Interviewer: What is the target, and which site matters here?

Designer: It is the UPF0215 protein NEQ431 from Nanoarchaeum equitans. The site spans loops, strands and helices, mixing charged and hydrophobic side chains.

Interviewer: The target sequence is: MKKFARFIGIDDGYFVRNVHKKTKLIGAITKHTILDGVLSREITIDGDDVSEKIIDMIKNSNHYYQIRGIILYGITFAGFNIADVELIYKNLGLPIIIVMERPPKDIFYKAIEKYKPNGIELIKKAGPIYKTKTPFGYTYYQVYGIDKDTASNIINNLAIVSKIPEPARVAHMIARGVTKGDSSKPRAGGDSNPGPAG

The starting antibody Fv is: VH: QVQLQESGPGLVKPSETLSLTCTVSGGSISDYYVHWVRQAPGKGLEWLGVIYYSGSTDYNTPFTSRLTISVDTSKNQFSLKLSSVTAADTAVYYCARDEYTVTFGSGYTYEGYFDYWGQGTLVTVSS VL: EIVLTQSPDFQSVTPKEKVTITCRASQSIGSYIHWYQQKPDQSPKLLIKYASESFSGIPSRFSGSGSGTDFTLTINSLEAEDAATYYCQQSDSWPYTFGQGTKLEIK

Modelled complex:
């Protein structure tokens, strides 16, 4: 039963700010660690539409009632398009785990204050950052609608080739593949720094 | 292969404006951010500021009133202007690349380390 | 602003020996520290990124470690070409800052 639980990993694709207006949003559905489906939408660079696109993508999928949780690769998408975990949870009834390779830099928080001040409340809703040890190093995560120890177990069950759980890792690869043409392994050490949003 | 090359006058009089350019070749300027770093003779490295492809900037606090960093996309060039210079502004000036990365996890970022540096250009402030 | 303090300021070292350079941050910066080598009259060269990740093409004798406020660059089996000044740099907060440098000379 647990071996076959479905999760959806969410990530966005490659873009160049001030060149592209939109990029891809990818949902990778896994049955345990095996890819079972791929969903896509477009989201606005530095926009406000990622939460609604996540809701729409999942709710209108054939997998909705089988999905047991959402794994977000970070809280920001396409720059300053920030997920509202409360809104997503309220509309889907699915627990949310936000995963990160490294804790956010001070620069990240200052950029939100400067360029997307309405995003501060969305950041606060995601709660404190925890860490869990995996065979591949420490994974940093936040939770909504699920306790941190249950989320830690889920992360460790799904982290089979890197410290990032397979649903999020596969979503990342697909998103890069379709937007940049090459799904190269995730960049080591890539942390958010603010790009110019205007 | 990406290459960065600084150019500009090597001698500037006190109270005037120091003006330098950084010319980028071998890559798209939309794929990274350019920082300016300087090094006074016999001293350490000092970060001056960064410009994004969009033209937005962040400056080191002591320089916010004197420093202008800009980009000319038609020429693949980044420019630095430092006004009201004194002898304390004598230094080797470098432009350096910070690769732009849109990654998942911690959100939206560039790397934060400098993988390519220009050769540097010495600017002397003297009467 | 985050102050990075390196130790030592200067060291005269024997080839093939192990060298350790430390960098201490005035506040926690996670792993957002990078190490550079600068030879006389040359631009800095990136050695280590994110505290411990070797940059492409860097000899394996260079390694980094640490997290939070205390970081170390280690050169195992020093070679004559390693005579240079070494800088740490943080990228956690604006402004980016560098340590004051550590000069290594070969005996």
């Amino acid at each position: 039963m647990k071996k076959f639980a479905r999760f959806i990993g969410i990530d966005d694709g490659y873009f160049v700010r001030n060149v592209h207006k939109k990029t891809k949003l990818i949902g990778a559905i896994t049955k345990h660690t095996i890819l079972d489906g791929v969903l896509s939408r477009e989201i606005t660079i530095d926009g406000d539409d990622v939460s609604e696109k996540i809701i729409d993508m999942i709710k209108n999928s054939n997998h909705y009632y089988q999905i047991r949780g959402i794994i977000l690769y970070g809280i920001t998408f396409a720059g300053f398009n920030i997920a509202d975990v409360e809104l997503i949870y309220k509309n889907l009834g699915l627990p949310i785990i936000i995963v990160m390779e490294r804790p956010p830099k001070d620069i990240f928080y200052k950029a939100i204050e400067k360029y997307k001040p309405n995003g501060i409340e969305l950041i606060k809703k995601a709660g404190p950052i925890y860490k869990t040890k995996t065979p591949f190093g420490y994974t940093y995560y936040q939770v909504y609608g699920i306790d941190k120890d249950t989320a830690s177990n889920i992360i460790n069950n799904l982290a089979i080739v890197s410290k990032i759980p397979e649903p999020a890792r596969v979503a990342h690869m697909i998103a890069r593949g379709v937007t940049k043409g090459d799904s190269s392994k995730p960049r080591a050490g890539g942390d958010s720094n603010p790009g110019p949003a205007g | 292969q990406v290459q960065l090359q600084e150019s500009g006058p090597g001698l500037v009089k006190p109270s005037e404006t120091l003006s330098l350019t950084c010319t980028v070749s071998g890559g798209s300027i939309s794929d990274y951010y350019v920082h300016w770093v300087r090094q006074a003779p016999g001293k350490g490295l000092e970060w001056l500021g960064v410009i994004y492809y969009s033209g937005s900037t962040d400056y080191n606090t002591p320089f916010t009133s004197r420093l202008t960093i800009s980009v000319d996309t038609s020429k693949n060039q980044f420019s630095l202007k430092l006004s009201s210079v004194t002898a304390a502004d004598t230094a080797v000036y470098y432009c350096a690349r910070d690769e732009y990365t849109v990654t998942f996890g911690s959100g939206y970022t560039y790397e934060g380390y400098f993988d390519y540096w220009g050769q540097g250009t010495l600017v002397t402030v003297s009467s | 602003e985050i102050v990075l303090t390196q130790s030592p300021d200067f060291q005269s070292v024997t080839p093939k020996e192990k060298v350790t350079i430390t960098c201490r941050a005035s506040q926690s910066i996670g792993s957002y520290i990078h190490w550079y080598q600068q030879k006389p009259d040359q631009s800095p060269k990136l050695l280590i990124k994110y505290a411990s990740e070797s940059f492409s093409g860097i000899p394996s004798r260079f390694s980094g470690s640490g997290s939070g406020t205390d970081f170390t660059l280690t050169i195992n089996s020093l070679e004559a070409e390693d005579a240079a000044t070494y800088y740490c740099q943080q990228s956690d907060s604006w402004p980016y800052t560098f340590g004051q440098g550590t000069k290594l000379e070969i005996k």

How are its mutations judged?

Designer: Every structure is predicted, and every outcome comes from comparing computed interfaces, with nothing measured. Each step modifies the baseline, the best design so far. Numbering is sequential along each chain. Binder residues are marked VH or VL, and unmarked residues are the target's.

Interviewer: What does VH D31F/G107Q do?

Designer: The modelled interface stays equally poor. Neither the starting design nor this variant, with larger side chains in CDR-H1 and CDR-H3, docks convincingly, so there are no contacts to interpret. The start remains the baseline.

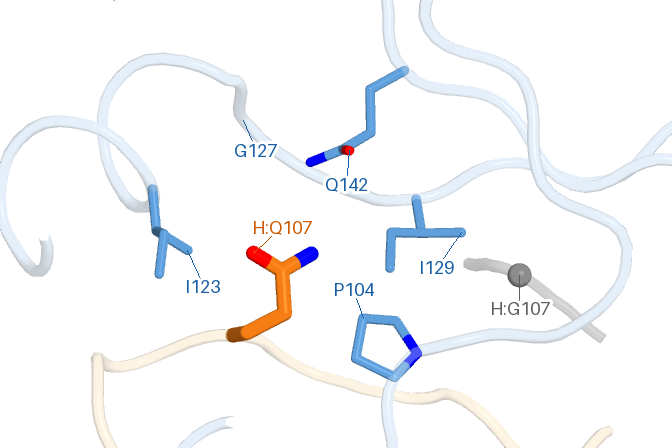
VH G107Q near target P104, I123 and Q142, with the old side chain gray, the new one orange and target residues blue. The close-ups each come from a single predicted structure, whose polar contacts are dashed; some don't hold up in repeat predictions, and the text doesn't count them.

Interviewer: And VH F104Y with VL S31D?

Designer: The modelled interface improves greatly, and both are kept. A credible pose emerges in which VL D31, in CDR-L1, forms a salt bridge with R102 in a target loop. VH Y104 adds a hydroxyl to CDR-H3 but holds no consistent contact. Charge pairing may help, though this step cannot separate the two mutations.

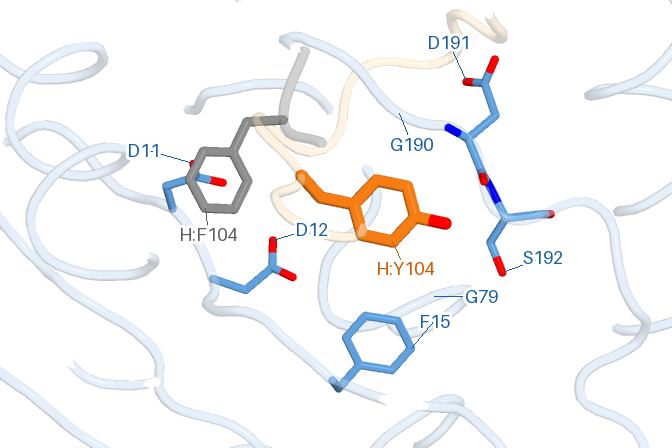
VH F104Y with target D11, D12, F15 and G79.

Interviewer: What about VH S54H/Y104N/Y110T with VL Y96A?

Designer: The modelled interface deteriorates sharply, so the baseline stands. VH Y110 rests against K105 and I107 in the baseline, VL Y96 also covers I107, and VH S54 grazes N18. The variant has no reliable pose. Stripping aromatic rings from around I107 is a plausible cause, although the other mutations may contribute.

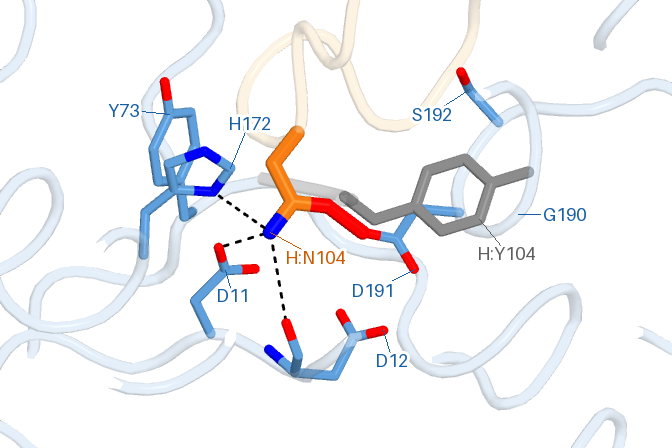
VH Y104N with target D11, D12, Y73 and H172.

Interviewer: Suppose VL G30D/D31S moves the aspartate along CDR-L1.

Designer: The modelled interface is about the same, and the pair is dropped. VL S31 only brushes R102, losing the salt bridge, while the previously idle VL position 30 meets P103. The pose shifts and VH D58 pairs with K114, which may compensate.

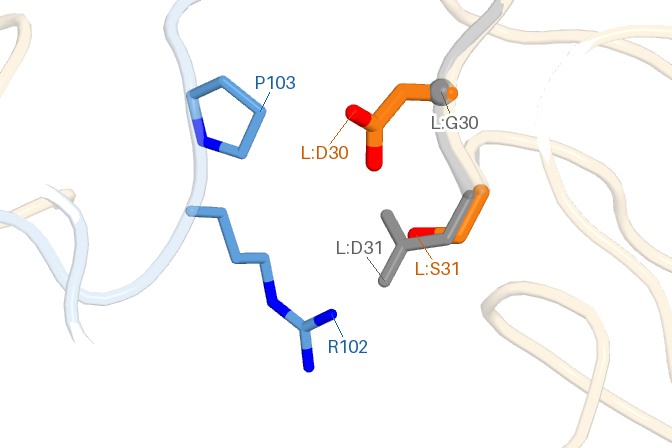
VL G30D/D31S beside target R102 and P103.

Interviewer: How does VL D31S fare alongside VH V50Y/D58N?

Designer: That brings a large deterioration of the modelled interface, and nothing carries forward. Serine cannot keep the salt bridge to R102, and the docking becomes uncertain. Neither CDR-H2 position has a stable target contact beforehand, so contacts cannot tell us their share of the damage.

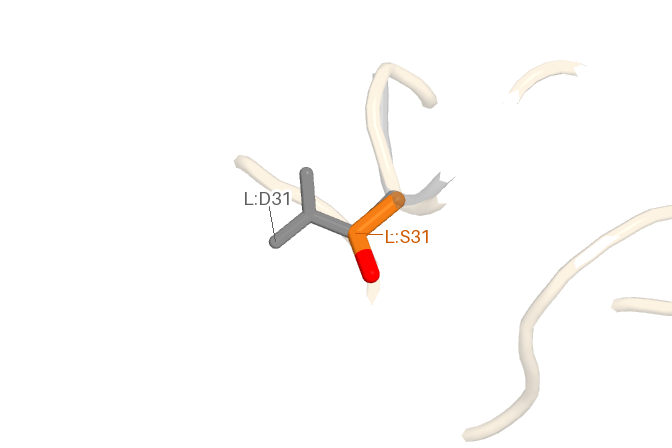
VL D31S, with no target residue close enough to draw.

Interviewer: What follows from VH Y100H/V102K/Y108F with VL D31S?

Designer: The modelled interface improves, giving a new baseline. Where valine has no lasting partner, VH K102 forms salt bridges with the strand residues D11 and D12 and leans on Y73. VH position 108 moves from target F108 to R17, VH position 100 leaves S192, and VL position 31 releases R102. Lysine's long, positive side chain suits that acidic patch and may outweigh the losses, but it is not tested alone.

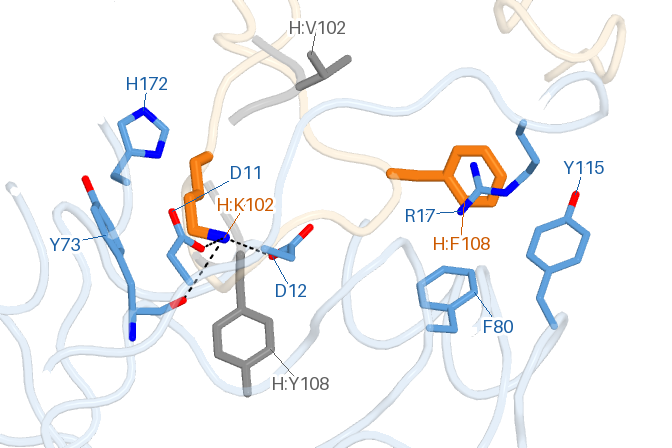
VH V102K/Y108F with target D11, D12, R17 and Y73.

Interviewer: And VH S54T by itself?

Designer: It leaves the modelled interface essentially unchanged, so serine stays. This CDR-H2 position trades a faint touch on N18 for packing against R17, while the shifted pose loses the backbone hydrogen bond between VH F110's predecessor, VH Y110, and K105.

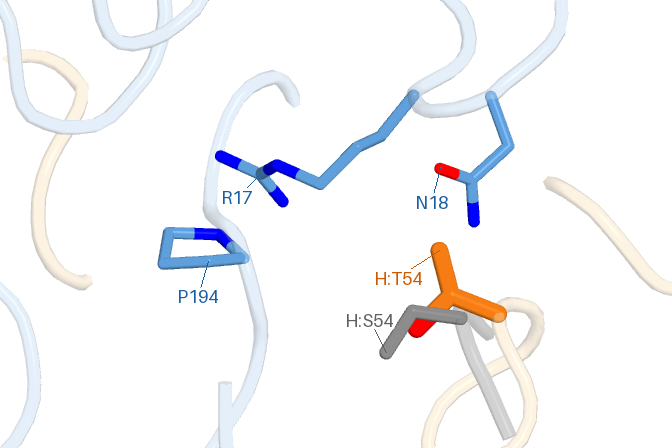
VH S54T near target R17, N18 and P194.

Interviewer: Does VL F55L matter?

Designer: The modelled interface hardly changes, and the mutation is left out. The CDR-L2 phenylalanine only skims G189 and G190, and leucine finds no regular partner, suggesting that the ring contributes little.

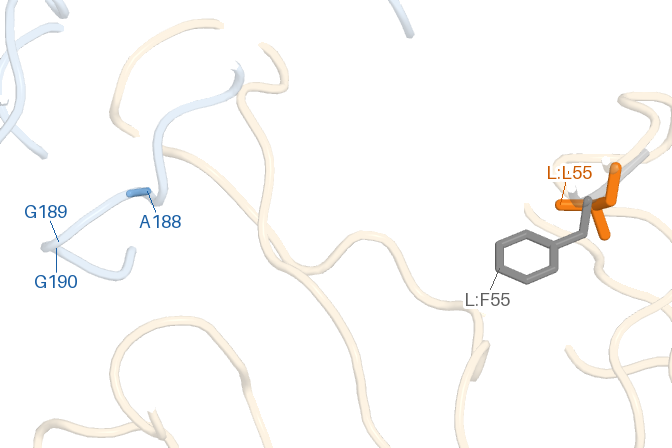
VL F55L near target A188, G189 and G190.

Interviewer: What about VH H100E?

Designer: The modelled interface improves slightly, and glutamate joins the baseline. Histidine has no persistent contact at this CDR-H3 position, whereas VH E100 hydrogen bonds to K185. That bond uses the binder's backbone, so it does not establish charge pairing as the reason.

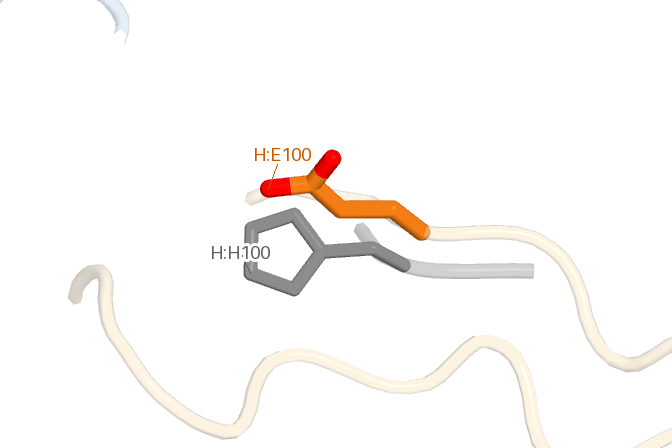
VH H100E, with no target residue within drawing distance.

Interviewer: How about VH F108W/Y110F with VL D92N?

Designer: Together they improve the modelled interface, and all are retained. VH W108 keeps phenylalanine's contact with F80 and also reaches the helix residue A111. VH F110 preserves the backbone bond to K105 and adds packing against I107. In CDR-L3, VL N92 bonds to the backbone of D106 and I107 just as aspartate does. Broader hydrophobic coverage is a reasonable explanation, without crediting any single mutation.

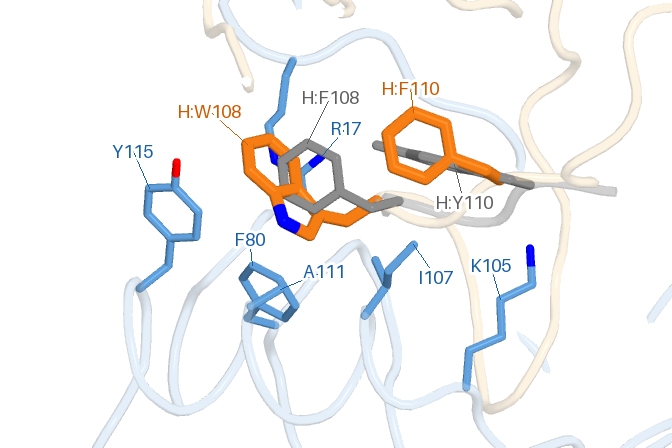
VH F108W/Y110F with target F80, K105, I107 and A111.

Interviewer: What comes of VH I29F/T103E/T109I?

Designer: The modelled interface holds level, so the baseline stays. VH T103 lightly touches M100 and R102, while glutamate there pairs with R102 but sits near the like charge of E101. VH I109 gains packing on target F108, and VH position 29 remains uninvolved. VH K102 loses its bridge to D11, so gains and losses may cancel.

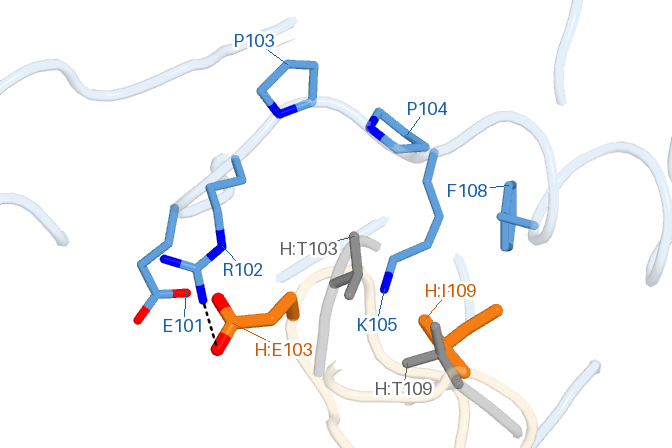
VH T103E/T109I with target E101, R102 and F108.

Interviewer: Take VH D31W with VL F55L/S56G/S91Y/N92V.

Designer: The modelled interface deteriorates severely, and the set is discarded. VH D31 gives up a hydrogen bond to Y14 and a salt bridge to K180, and tryptophan spreads over Y14 through V16 and N193 through P196. VL Y91 and VL V92 both lie against K105. However, the pose moves, pulling VH S106 from T76 and A78, and VH W108 from F80. The new packing apparently cannot replace that CDR-H3 grip.

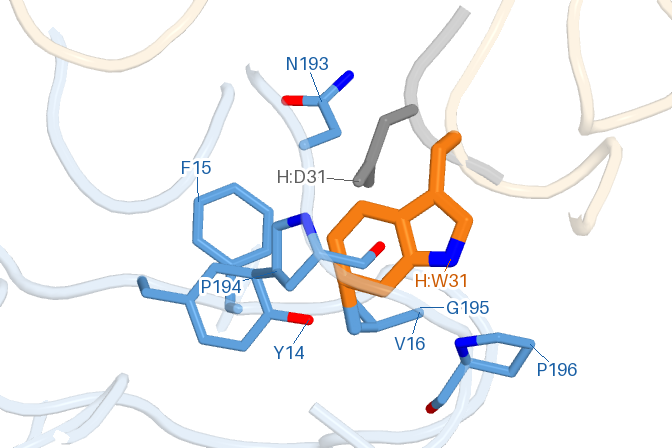
VH D31W with target Y14, F15, V16 and N193 through P196.

Interviewer: And VH D31I/Y104H/G107F/D115Y/Y116F?

Designer: There is little net change in the modelled interface, and none is adopted. In this baseline VH Y104 bonds to I75, T76 and Q142 and nestles against M100, P104 and F108. Histidine keeps only the P104 and F108 packing. Meanwhile, VH F107 reaches R17, F80 and Y115, where glycine merely grazes F15. That added aromatic surface may offset the loss.

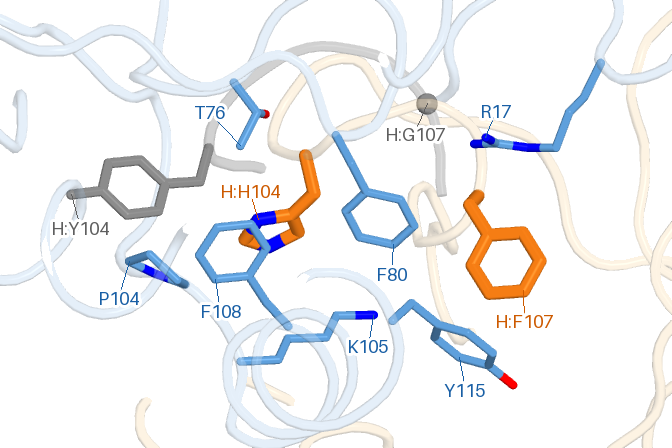
VH Y104H/G107F with target R17, F80, P104, F108 and Y115.

Interviewer: What happens with VH V50Y/T103Q/T109I?

Designer: The modelled interface deteriorates, leaving the baseline in place. VH Q103 bonds to the backbone of K105 and VH I109 covers I107 and F108, both doing more than the threonines. Yet VH Y50 finds no partner, VH K102 leaves Y73, and VL Y96 leaves I107. The rearrangement may cost more than the local contacts supply.

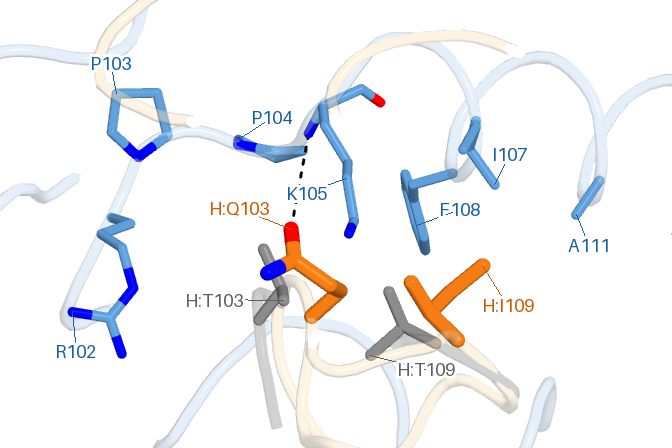
VH T103Q/T109I with target K105, I107 and F108.

Interviewer: What if VH T103E/T109I comes with VL G30D?

Designer: The modelled interface ends up much as before, so these are not kept. VH E103 now forms a salt bridge with K105, VH I109 meets F108, and VL D30 just reaches P103 and Y140. Possibly balancing this, VH D31 loses Y14 and K180, and VH S106 loses D12.

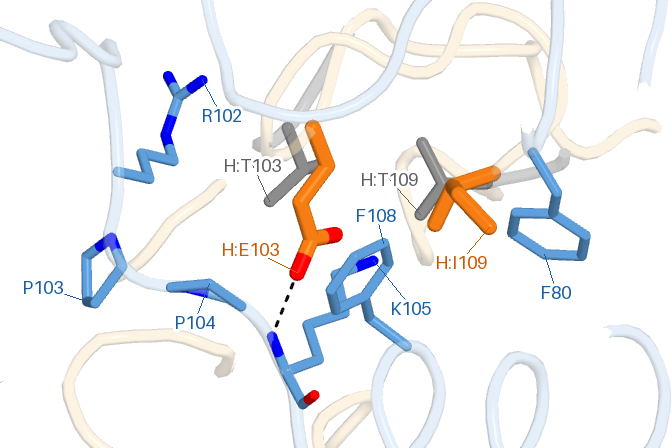
VH T103E/T109I beside target P104, K105 and F108.

Interviewer: And VH V50Y/Y53W/S56D/T103E/T109I?

Designer: A slight improvement in the modelled interface makes this the baseline. Previously unengaged CDR-H2 positions reach the target: VH D56 pairs with K114 and hydrogen bonds to Y115, VH W53 rests on N18, and VH Y50 brushes K114 and Y115. VH E103 bridges to K105 and VH I109 covers I107 and F108, although VH K102 loses its bridge to D11. Since VH T103E/T109I gives no net gain in other combinations, the CDR-H2 contacts may tip the balance.

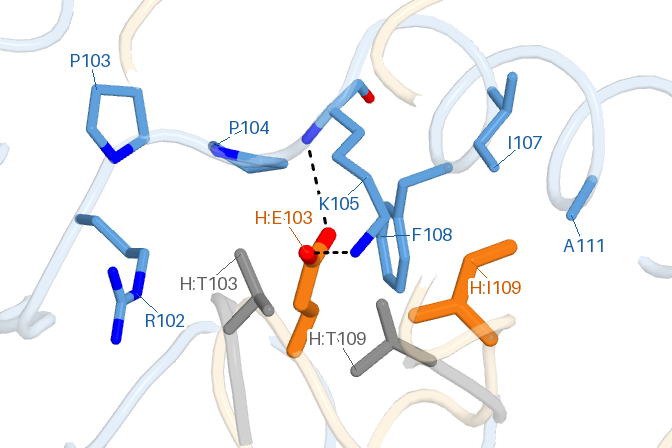
VH T103E/T109I among target P104, K105, I107 and F108.

Interviewer: What does VH W108Y do alone?

Designer: With tyrosine the modelled interface deteriorates, so tryptophan stays. Both rings contact R17, F80 and Y115, but tyrosine loses the G79 packing and the hydrogen bond to D46, bonding to R17 instead. The larger indole and its NH donor seem to fit this spot better.

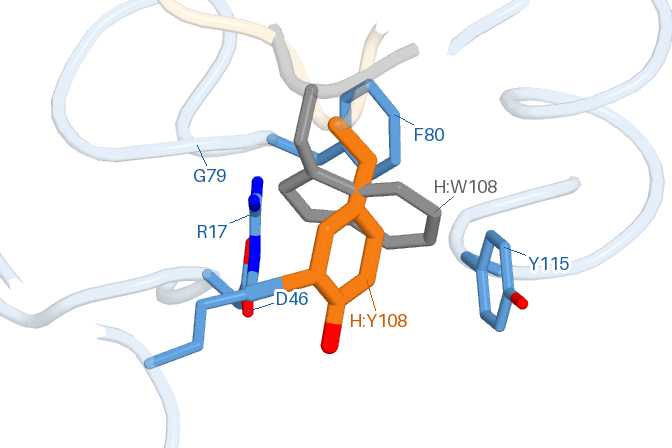
VH W108Y with target R17, D46, G79, F80 and Y115.

Interviewer: And VL Y96S?

Designer: The modelled interface deteriorates, and tyrosine is retained. Its contact with I107 is marginal, and serine has none, which hardly explains the result. The pose also shifts, separating VH D56 from K114 and VH W53 from N18, so this CDR-L3 ring may support the arrangement of neighbouring loops.

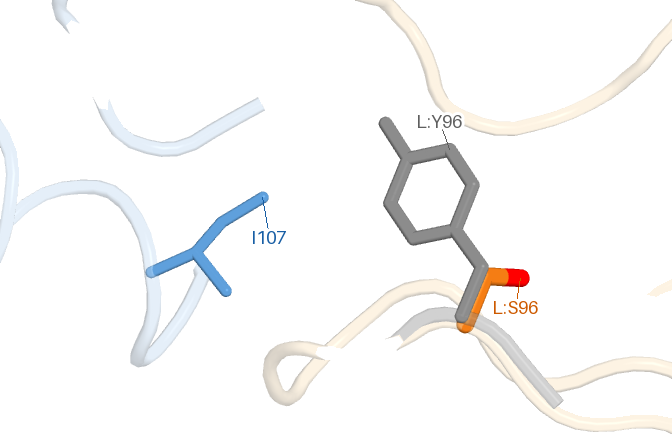
VL Y96S beside target I107.

Interviewer: Which design is best overall?

Designer: The one carrying VH V50Y/Y53W/S56D/Y100E/V102K/T103E/F104Y/Y108W/T109I/Y110F and VL D92N. Its modelled interface is greatly improved over the start and is predicted with confidence.

Its sequence is: VH: QVQLQESGPGLVKPSETLSLTCTVSGGSISDYYVHWVRQAPGKGLEWLGYIYWSGDTDYNTPFTSRLTISVDTSKNQFSLKLSSVTAADTAVYYCARDEETKEYGSGWIFEGYFDYWGQGTLVTVSS VL: EIVLTQSPDFQSVTPKEKVTITCRASQSIGSYIHWYQQKPDQSPKLLIKYASESFSGIPSRFSGSGSGTDFTLTINSLEAEDAATYYCQQSNSWPYTFGQGTKLEIK

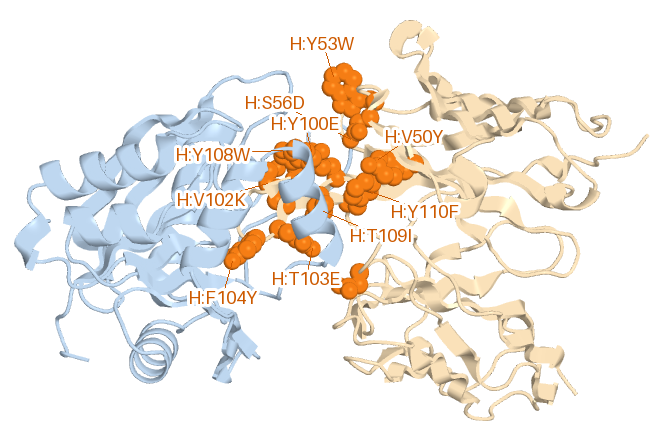
The whole final complex, with the target pale blue, the binder pale orange and side chains that differ from the start as orange spheres.

Interviewer: So what does this target want from a binder?

Designer: The predictions favor an interface centred on CDR-H3. VH Y104, VH S106 and VH G107 make backbone bonds to the loop from I75 to G79, with the tyrosine ring against M100, P104 and F108. Tryptophan is preferred to tyrosine at VH position 108, beside F80 and D46. Hydrophobic VH I109, VH F110 and VL W94 surround I107, while VL N92 holds the adjacent target backbone.

Around that core, the models favor acids facing the target's basic residues: VH D56 with K114, VH E100 with R17, VH E103 with K105, and VL E53 with R102. Most of these choices arrive in groups or are never varied, so their individual value is uncertain. VH K102, for example, enters with salt bridges but ends up against F15.

The predictions argue against shrinking VL Y96, removing the aromatic rings around I107, and adding bulky peripheral contacts at the expense of CDR-H3's hold on the target.